# Shaping a minibinder against alpha-ribazole phosphatase

The target was alpha-ribazole phosphatase from Porphyromonas.

Target sequence: MNILAIRHTSVNVPSGVCYGHLDVGISDKFDEEAEAVRRLLPDDVGIYKAISSPSSRCTALASRLGLLFSTDSRLMELNFGAWEGKTWNSIYETKEGKEWFRDYENTICPSGESFSQLRDRVEEVINHYLKEGVKQLLIVAHGGTLRSLFLICSICETAQEAFAKDVPYGGVFYLTYPA

Starting minibinder sequence: QKKEEEEKQKEIRKKLIKEGQELSKKSGENSPLAFILIIAVSYYEEVDEELIKFYKKILKDTEEEIKKKK

In silico complex, binder last:
Amino acid sequence: MNILAIRHTSVNVPSGVCYGHLDVGISDKFDEEAEAVRRLLPDDVGIYKAISSPSSRCTALASRLGLLFSTDSRLMELNFGAWEGKTWNSIYETKEGKEWFRDYENTICPSGESFSQLRDRVEEVINHYLKEGVKQLLIVAHGGTLRSLFLICSICETAQEAFAKDVPYGGVFYLTYPA
Amino acid sequence: QKKEEEEKQKEIRKKLIKEGQELSKKSGENSPLAFILIIAVSYYEEVDEELIKFYKKILKDTEEEIKKKK
């Protein structure tokens, strides 16, 4: 199965603010950034089965691209729980924050989830569409979701490698599953 | 100007990620320090004074932790 993975465009919150499930708005760069994404899409993008995170920053991009898509909440960014809307600096100053920064893959965010839990729910989505016989899948989602796809599709072997990859706003990635 | 600023941020972010990887090599393979630094850089969307301060604070705290283990 071929996967075209797209990270949403820039958001209307200050740098360093933690957001995952928090439904933050798009920035005033949306039209420019969405047009840049459109130019990176293949001419035959219409052959793709399109799915999106239900977060407004993702559905706004999917709609602007003219995609016929459904939503799946399992594509949402990491649930940071009690940390949503706080600064990463303030999170890091807590005992729980320091613990997460040392082992974010397995540490559950307070009232949230771990990266391993995010990876598991994304893998369930991918396996569902593979089992349905989908040949071309298009995903509009988030930085953490895309990094989980790099692990699922064997682009990266470790979480450290996946998070070291540059995943810019409006980034477009061509993946294959199974590898 | 927007494109030029975006390219600058991309280059600085790459540099910060590379510095985290090099620190991992100096601390030993699979060092949690380099991992912590890469994660911190990955969750900041813009490279600004706040990101640089945060990165430096993580470095300082991690060096102090290593000393306490000795």
């Amino acid at each position: 199965m071929n996967i075209l993975a797209i990270r949403h465009t820039s958001v209307n919150v200050p740098s360093g603010v933690c957001y995952g499930h928090l439904d933050v708005g798009i920035s005033d760069k949306f039209d420019e950034e969405a047009e840049a994404v459109r130019r990176l899409l293949p001419d035959d993008v219409g052959i793709y089965k399109a799915i999106s995170s239900p977060s407004s920053r993702c559905t706004a991009l999917a709609s602007r691209l003219g995609l016929l898509f459904s939503t799946d909440s399992r594509l949402m960014e990491l649930n940071f729980g009690a940390w949503e809307g706080k600064t990463w600096n303030s999170i890091y100053e807590t005992k729980e924050g320091k613990e997460w920064f040392r082992d974010y893959e397995n540490t559950i965010c307070p009232s949230g989830e771990s990266f391993s839990q995010l990876r598991d729910r994304v893998e369930e989505v991918i396996n569902h569409y593979l089992k349905e016989g989908v040949k071309q899948l298009l995903i509009v989602a988030h930085g953490g979701t895309l990094r989980s796809l790099f692990l699922i599709c064997s682009i990266c072997e470790t979480a450290q490698e996946a998070f070291a990859k540059d995943v810019p706003y409006g980034g477009v990635f061509y993946l294959t599953y199974p590898a | 100007q927007k494109k030029e600023e975006e390219e600058k941020q991309k280059e600085i972010r790459k540099k910060l990620i590379k510095e985290g990887q090099e620190l991992s090599k100096k601390s030993g393979e699979n060092s949690p320090l380099a991992f912590i630094l890469i994660i911190a850089v990955s969750y900041y969307e813009e490279v600004d004074e706040e990101l640089i301060k945060f990165y430096k604070k993580i470095l300082k705290d991690t060096e102090e932790e290593i000393k306490k283990k000795k």

Every structure and outcome here reflects a computational prediction of the interface, not a laboratory measurement.

## Helix 2 and the target's aromatic surface

Round 1 introduced I39N into the starting design, and predicted binding declined. Ile39, in the binder's second helix, had rested against the target's Trp100, Phe101, Tyr104 and Phe163, whereas asparagine only grazed Phe163. The binder also lost a salt bridge from Lys2 to target Glu32, along with contacts to target Ala159 and Ala164. A polar amide is costly to remove from water and was probably a poor match for these rings. The edit was dropped.

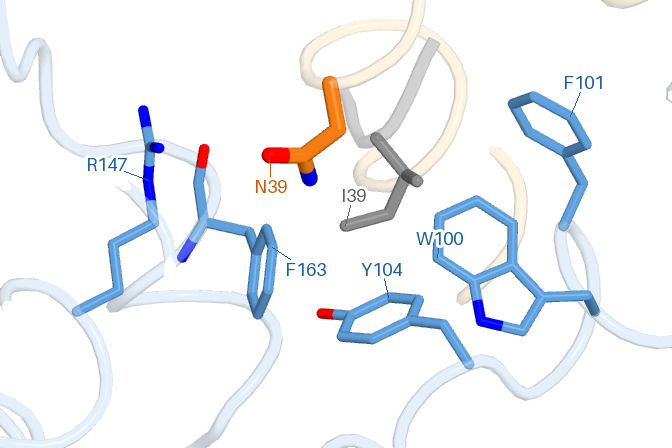
I39N among target Trp100, Phe101, Tyr104 and Phe163, with the old side chain gray, the new one orange and target residues blue. Dashes in these pictures mark polar contacts in a single prediction; a bond that most other predictions lack is treated as absent in the text.

In round 2, A40V seemed neutral for predicted binding. The larger side chain turned a glancing contact between helix 2 and target Phe101 into a fuller one, while binder Asp61 lost its packing against target Tyr92. The starting design remained the current lead.

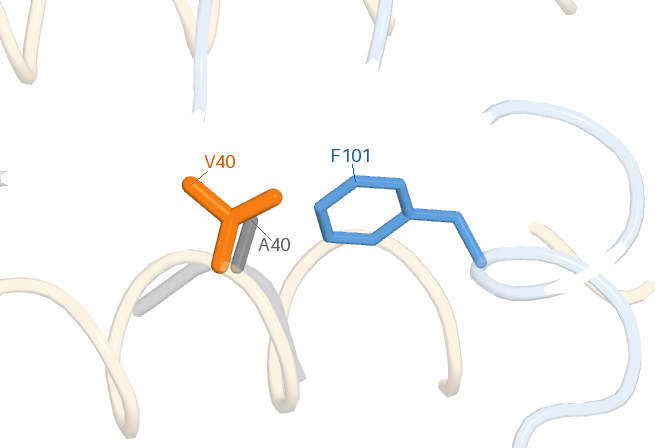
A40V beside target Phe101.

Round 3's edit, I36R, left the binder's predicted hold on the target much tighter. Like isoleucine, arginine at this helix 2 position lay against target Phe101 and Arg102, but it also brought its positive charge close to that of Arg102. Binder Leu33 gained contact with the same target arginine, and binder Ser42 lost its hydrogen bond to the backbone of target Phe163.

Like charges normally repel, so these contacts did not readily explain so large a gain. One possibility is that arginine's long hydrocarbon stem covered the surface while its charged tip stayed in water. The I36R design became the current lead.

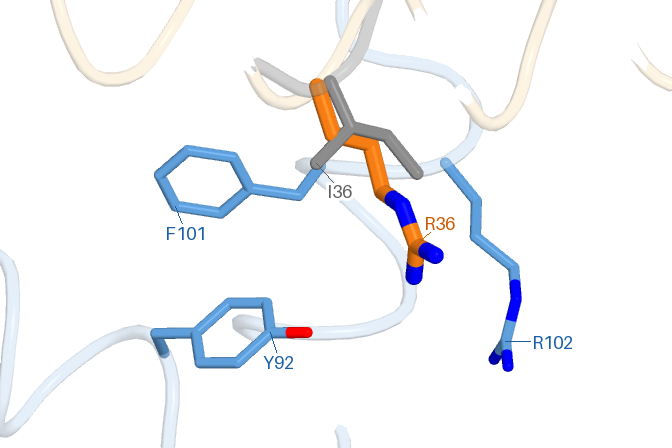
I36R with target Tyr92, Phe101 and Arg102.

## Helix 3 beside target Trp88 and Tyr92

As far as predicted binding went, F54L in round 4 was beneficial. Phe54, in the binder's third helix, had touched target Trp88, Asn89, Tyr92 and Phe101, and leucine kept only Trp88 and Tyr92. However, binder Glu50 and Lys57 formed new hydrogen bonds to target Asn89. Elsewhere, binder Leu33 and Glu46 lost their packing against target Arg102 and Ser15, respectively.

Removing the rigid ring may have let helix 3 settle so that its polar residues reached a partner, which is a reason to look beyond the edited side chain. The current lead now carried I36R/F54L.

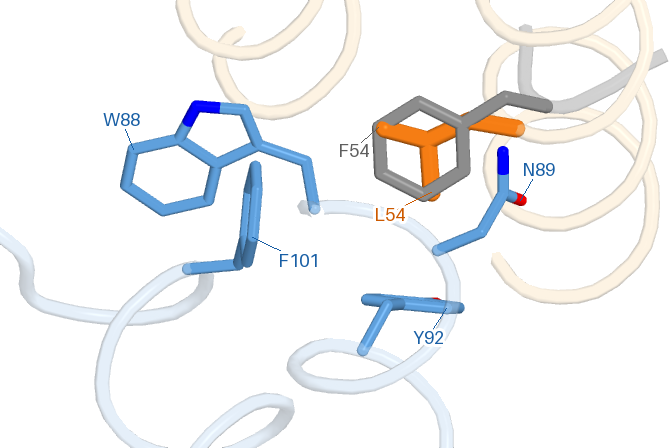
F54L with target Trp88, Asn89, Tyr92 and Phe101.

## Helix 2 around target Phe101

Round 5 brought I39A, and predicted affinity worsened sharply. Alanine still touched target Phe101 and Tyr104 but no longer reached Trp100 or Phe163. Gains elsewhere, including hydrogen bonds from binder Ser42 to the target's Phe163 backbone and from binder Glu45 to target Tyr169, did not compensate. Together with I39N, this suggested that the site needed both hydrophobic character and enough bulk to span the rings. Ile39 stayed.

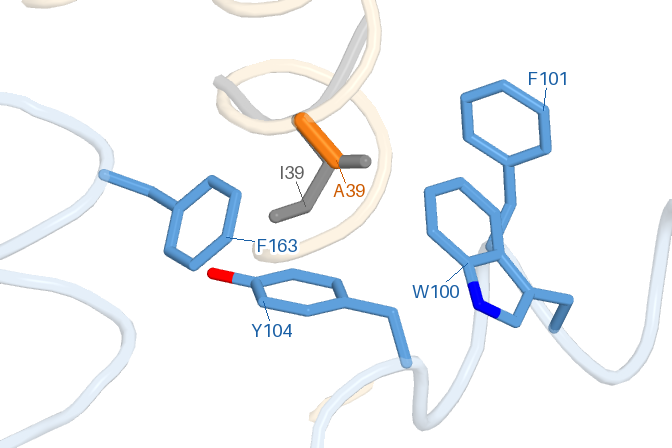
I39A among target Trp100, Phe101, Tyr104 and Phe163.

When R36N was introduced into the current lead in round 6, modelled binding declined. Asparagine kept contact with target Phe101, removed the close pairing of positive charges and hydrogen-bonded to the backbone of target Arg102, but it no longer lay against that residue. Since both isoleucine and asparagine fared worse than arginine, reach may have mattered more here than charge repulsion. Arg36 was retained.

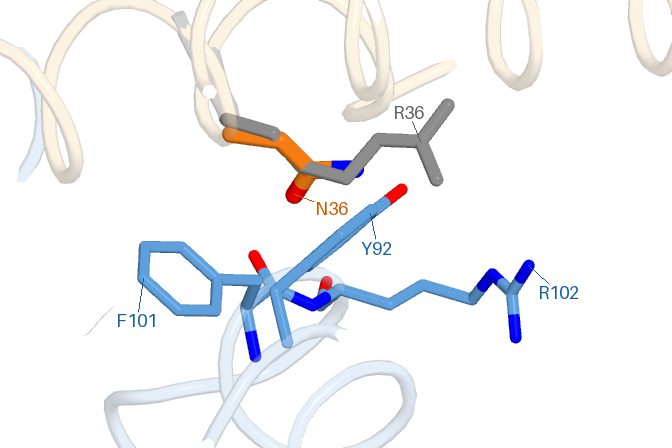
R36N with target Tyr92, Phe101 and Arg102.

Round 7 repeated A40V, now alongside I36R/F54L, and it again seemed neutral in the prediction. Valine made fuller contact with target Phe101, as before. The binder gained hydrogen bonds to target Ser15 and Phe163 and a contact with Tyr104, while helix 3 lost some hydrogen bonding to target Asn89 and its contact with Phe101. These shifts may have cancelled, and the edit was not kept.

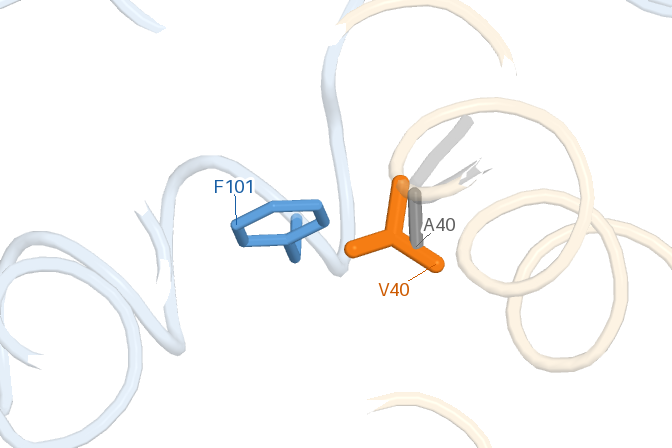
A40V next to target Phe101.

## The loop between helices 2 and 3

Y44H, in round 8, left the predicted hold about as it was. Histidine sat against target Gly16 and Trp88 just as the loop's tyrosine had, and binder Leu54 picked up a contact with target Asn89. A smaller, more polar ring apparently sufficed, but the current lead kept Tyr44.

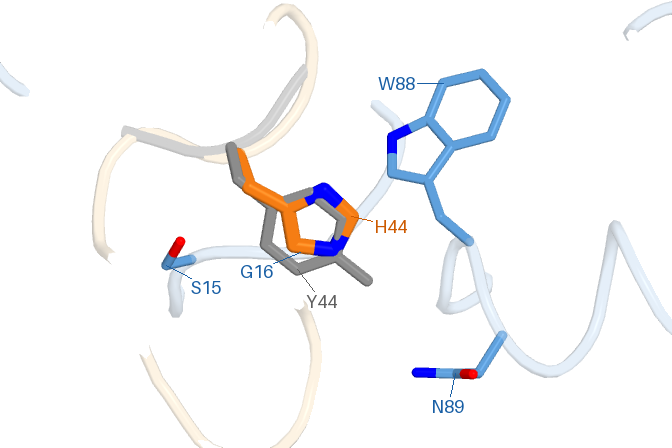
Y44H with target Ser15, Gly16, Trp88 and Asn89.

For computed binding, E45D in round 9 was neutral. Aspartate is one carbon shorter than glutamate but carries the same charge, and it preserved both the salt bridge to target Arg7 and the contact with target Tyr169. An added hydrogen bond to that tyrosine brought no clear benefit, so Glu45 stayed.

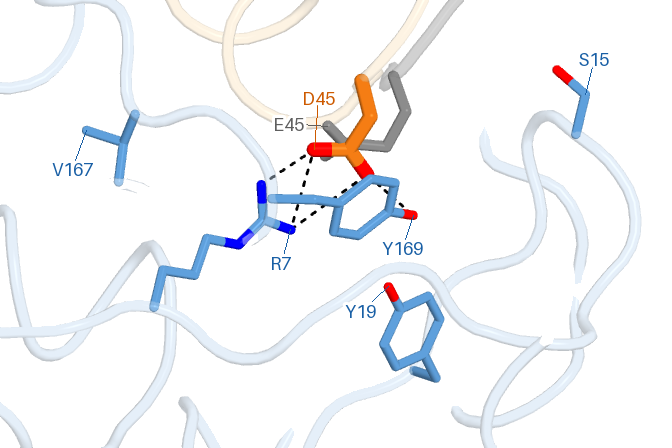
E45D with target Arg7, Ser15, Tyr19, Val167 and Tyr169.

## The hydrophobic faces of helices 2 and 3

Round 10 tested I39L, and predicted affinity was maintained. Leucine met target Trp100, Phe101, Tyr104 and Phe163, as isoleucine had. These side chains share a size and differ in branching, so the result supported the idea that nonpolar volume counted for more than exact shape. The current lead was unchanged.

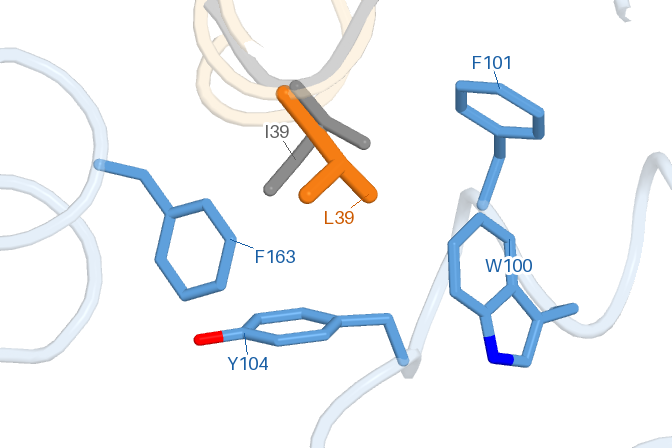
I39L among target Trp100, Phe101, Tyr104 and Phe163.

When F35I was introduced in round 11, predicted binding held steady. Either side chain on helix 2 leaned on target Gln160, suggesting that this contact did not require a ring. Binder Glu46 regained packing against target Ser15, while binder Leu54 lost contact with target Trp88. The edit was set aside.

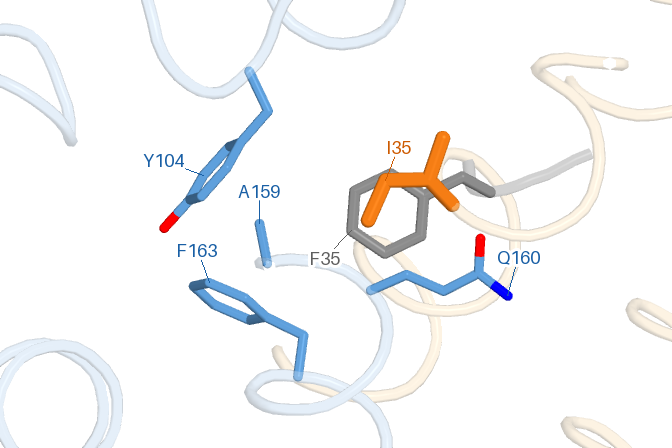
F35I with target Tyr104, Ala159, Gln160 and Phe163.

Round 12's L54M appeared to make little difference to modelled binding. The flexible methionine on helix 3 kept target Trp88 and Tyr92 and also reached Asn89 and Phe101, while binder Glu46 again settled against target Ser15. Methionine thus touched the same residues as the less favorable phenylalanine, so the identity of the neighbors alone could not explain this position's preference. Leu54 stayed.

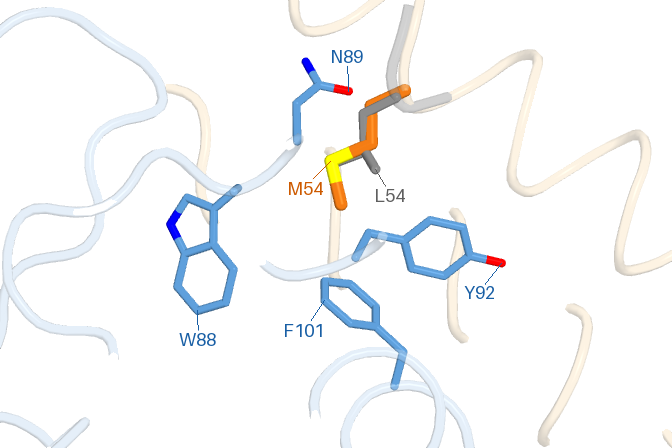
L54M with target Trp88, Asn89, Tyr92 and Phe101.

In round 13, I38M left the predicted hold looser than that of the current lead. Ile38 on helix 2 had sat snugly against target Phe163 and Ala164, whereas methionine only brushed those residues and Gln160. Both side chains are hydrophobic, so the likely difference was shape, with a compact branch fitting better than a long, flexible chain. The edit was discarded.

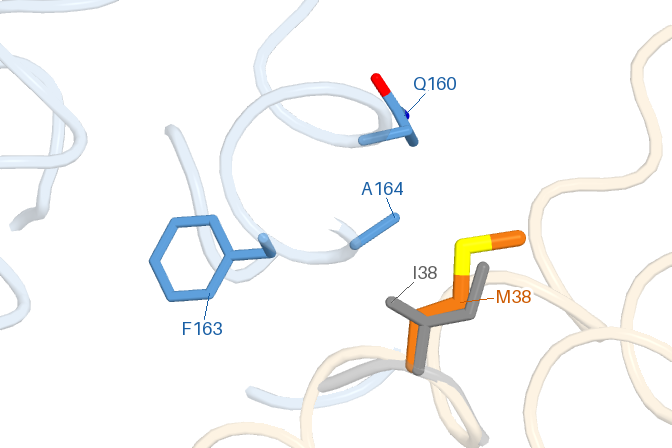
I38M with target Gln160, Phe163 and Ala164.

## Around target Trp88

As far as predicted binding went, Y44F in round 14 was neutral. Without its hydroxyl, the loop's ring still met target Gly16 and Trp88, although binder Leu54 lost contact with that tryptophan. As with histidine, this suggested that the tyrosine hydroxyl contributed little. The edit was not carried forward.

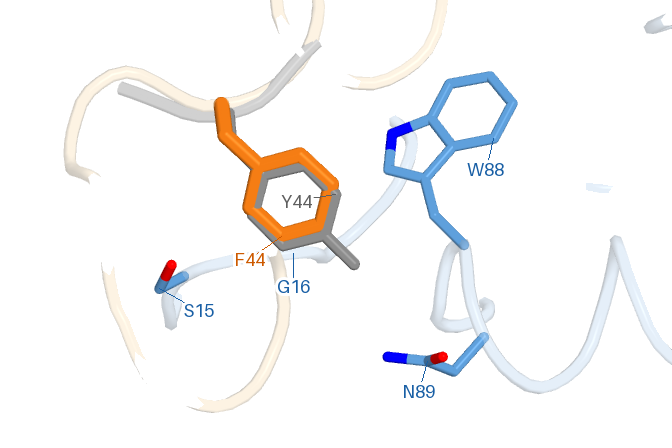
Y44F with target Ser15, Gly16, Trp88 and Asn89.

Round 15 brought L54I, and expected affinity was maintained. Isoleucine on helix 3 kept target Trp88 and Tyr92 and added both packing and a backbone hydrogen bond with Asn89. Binder Lys57 lost its own hydrogen bond to Asn89, and binder Glu46 gained packing against target Ser15. Leucine, methionine and isoleucine therefore looked interchangeable here, and Leu54 remained.

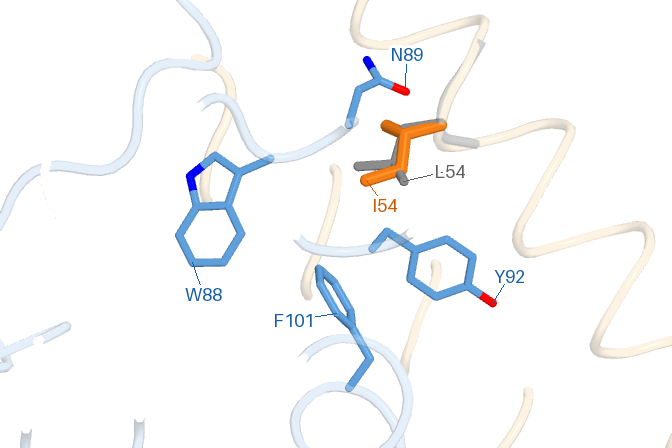
L54I with target Trp88, Asn89, Tyr92 and Phe101.

When Y43R was introduced in round 16, computed binding held steady. Tyr43, at the end of helix 2, had nestled among target Phe80, Trp88, Trp100 and Phe163. Arginine kept only the tryptophans and sat near the like charge of target Arg147, while binder Leu54 lost contact with target Trp88. The contacts did not explain this tolerance, although attraction between a positive charge and tryptophan rings might have offset the losses. The current lead kept Tyr43.

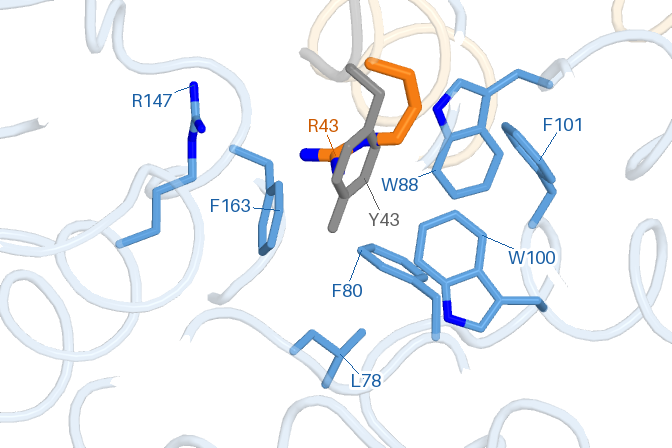
Y43R with target Phe80, Trp88, Trp100, Arg147 and Phe163.

## The whole interface

The best design overall carried I36R/F54L. It was predicted to bind far better than the starting design, and its interface was modelled with confidence.

Final minibinder sequence: QKKEEEEKQKEIRKKLIKEGQELSKKSGENSPLAFRLIIAVSYYEEVDEELIKLYKKILKDTEEEIKKKK

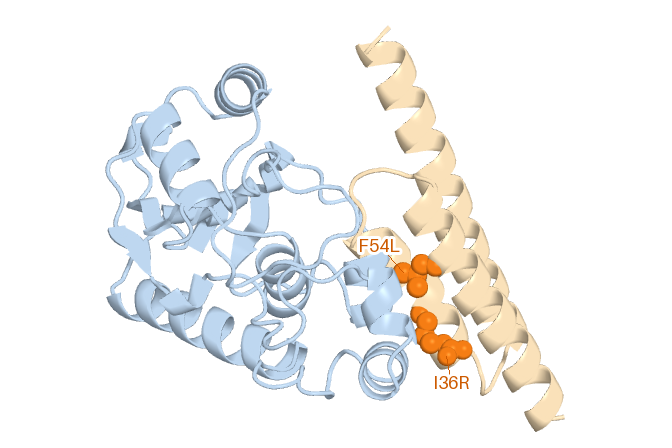
The final complex, with the target pale blue, the binder pale orange and the side chains changed by I36R/F54L as orange spheres.

The predictions favored a binder that set helix 2 against the target's aromatic surface. Binder position 39 needed a substantial aliphatic side chain, isoleucine or leucine, among target Trp100, Phe101, Tyr104 and Phe163. Position 38 preferred compact, branched isoleucine, and position 36 did best with arginine despite the nearby target Arg102. On helix 3, position 54 favored a nonaromatic hydrophobic residue against target Trp88 and Tyr92.

Other binder positions were more forgiving, accepting phenylalanine or isoleucine at 35, alanine or valine at 40, tyrosine or arginine at 43, each ring tried at 44, and either acidic residue at 45, opposite target Arg7. The choices to avoid, according to the predictions, were a small or polar residue at 39, methionine at 38, isoleucine or asparagine at 36, and phenylalanine at 54.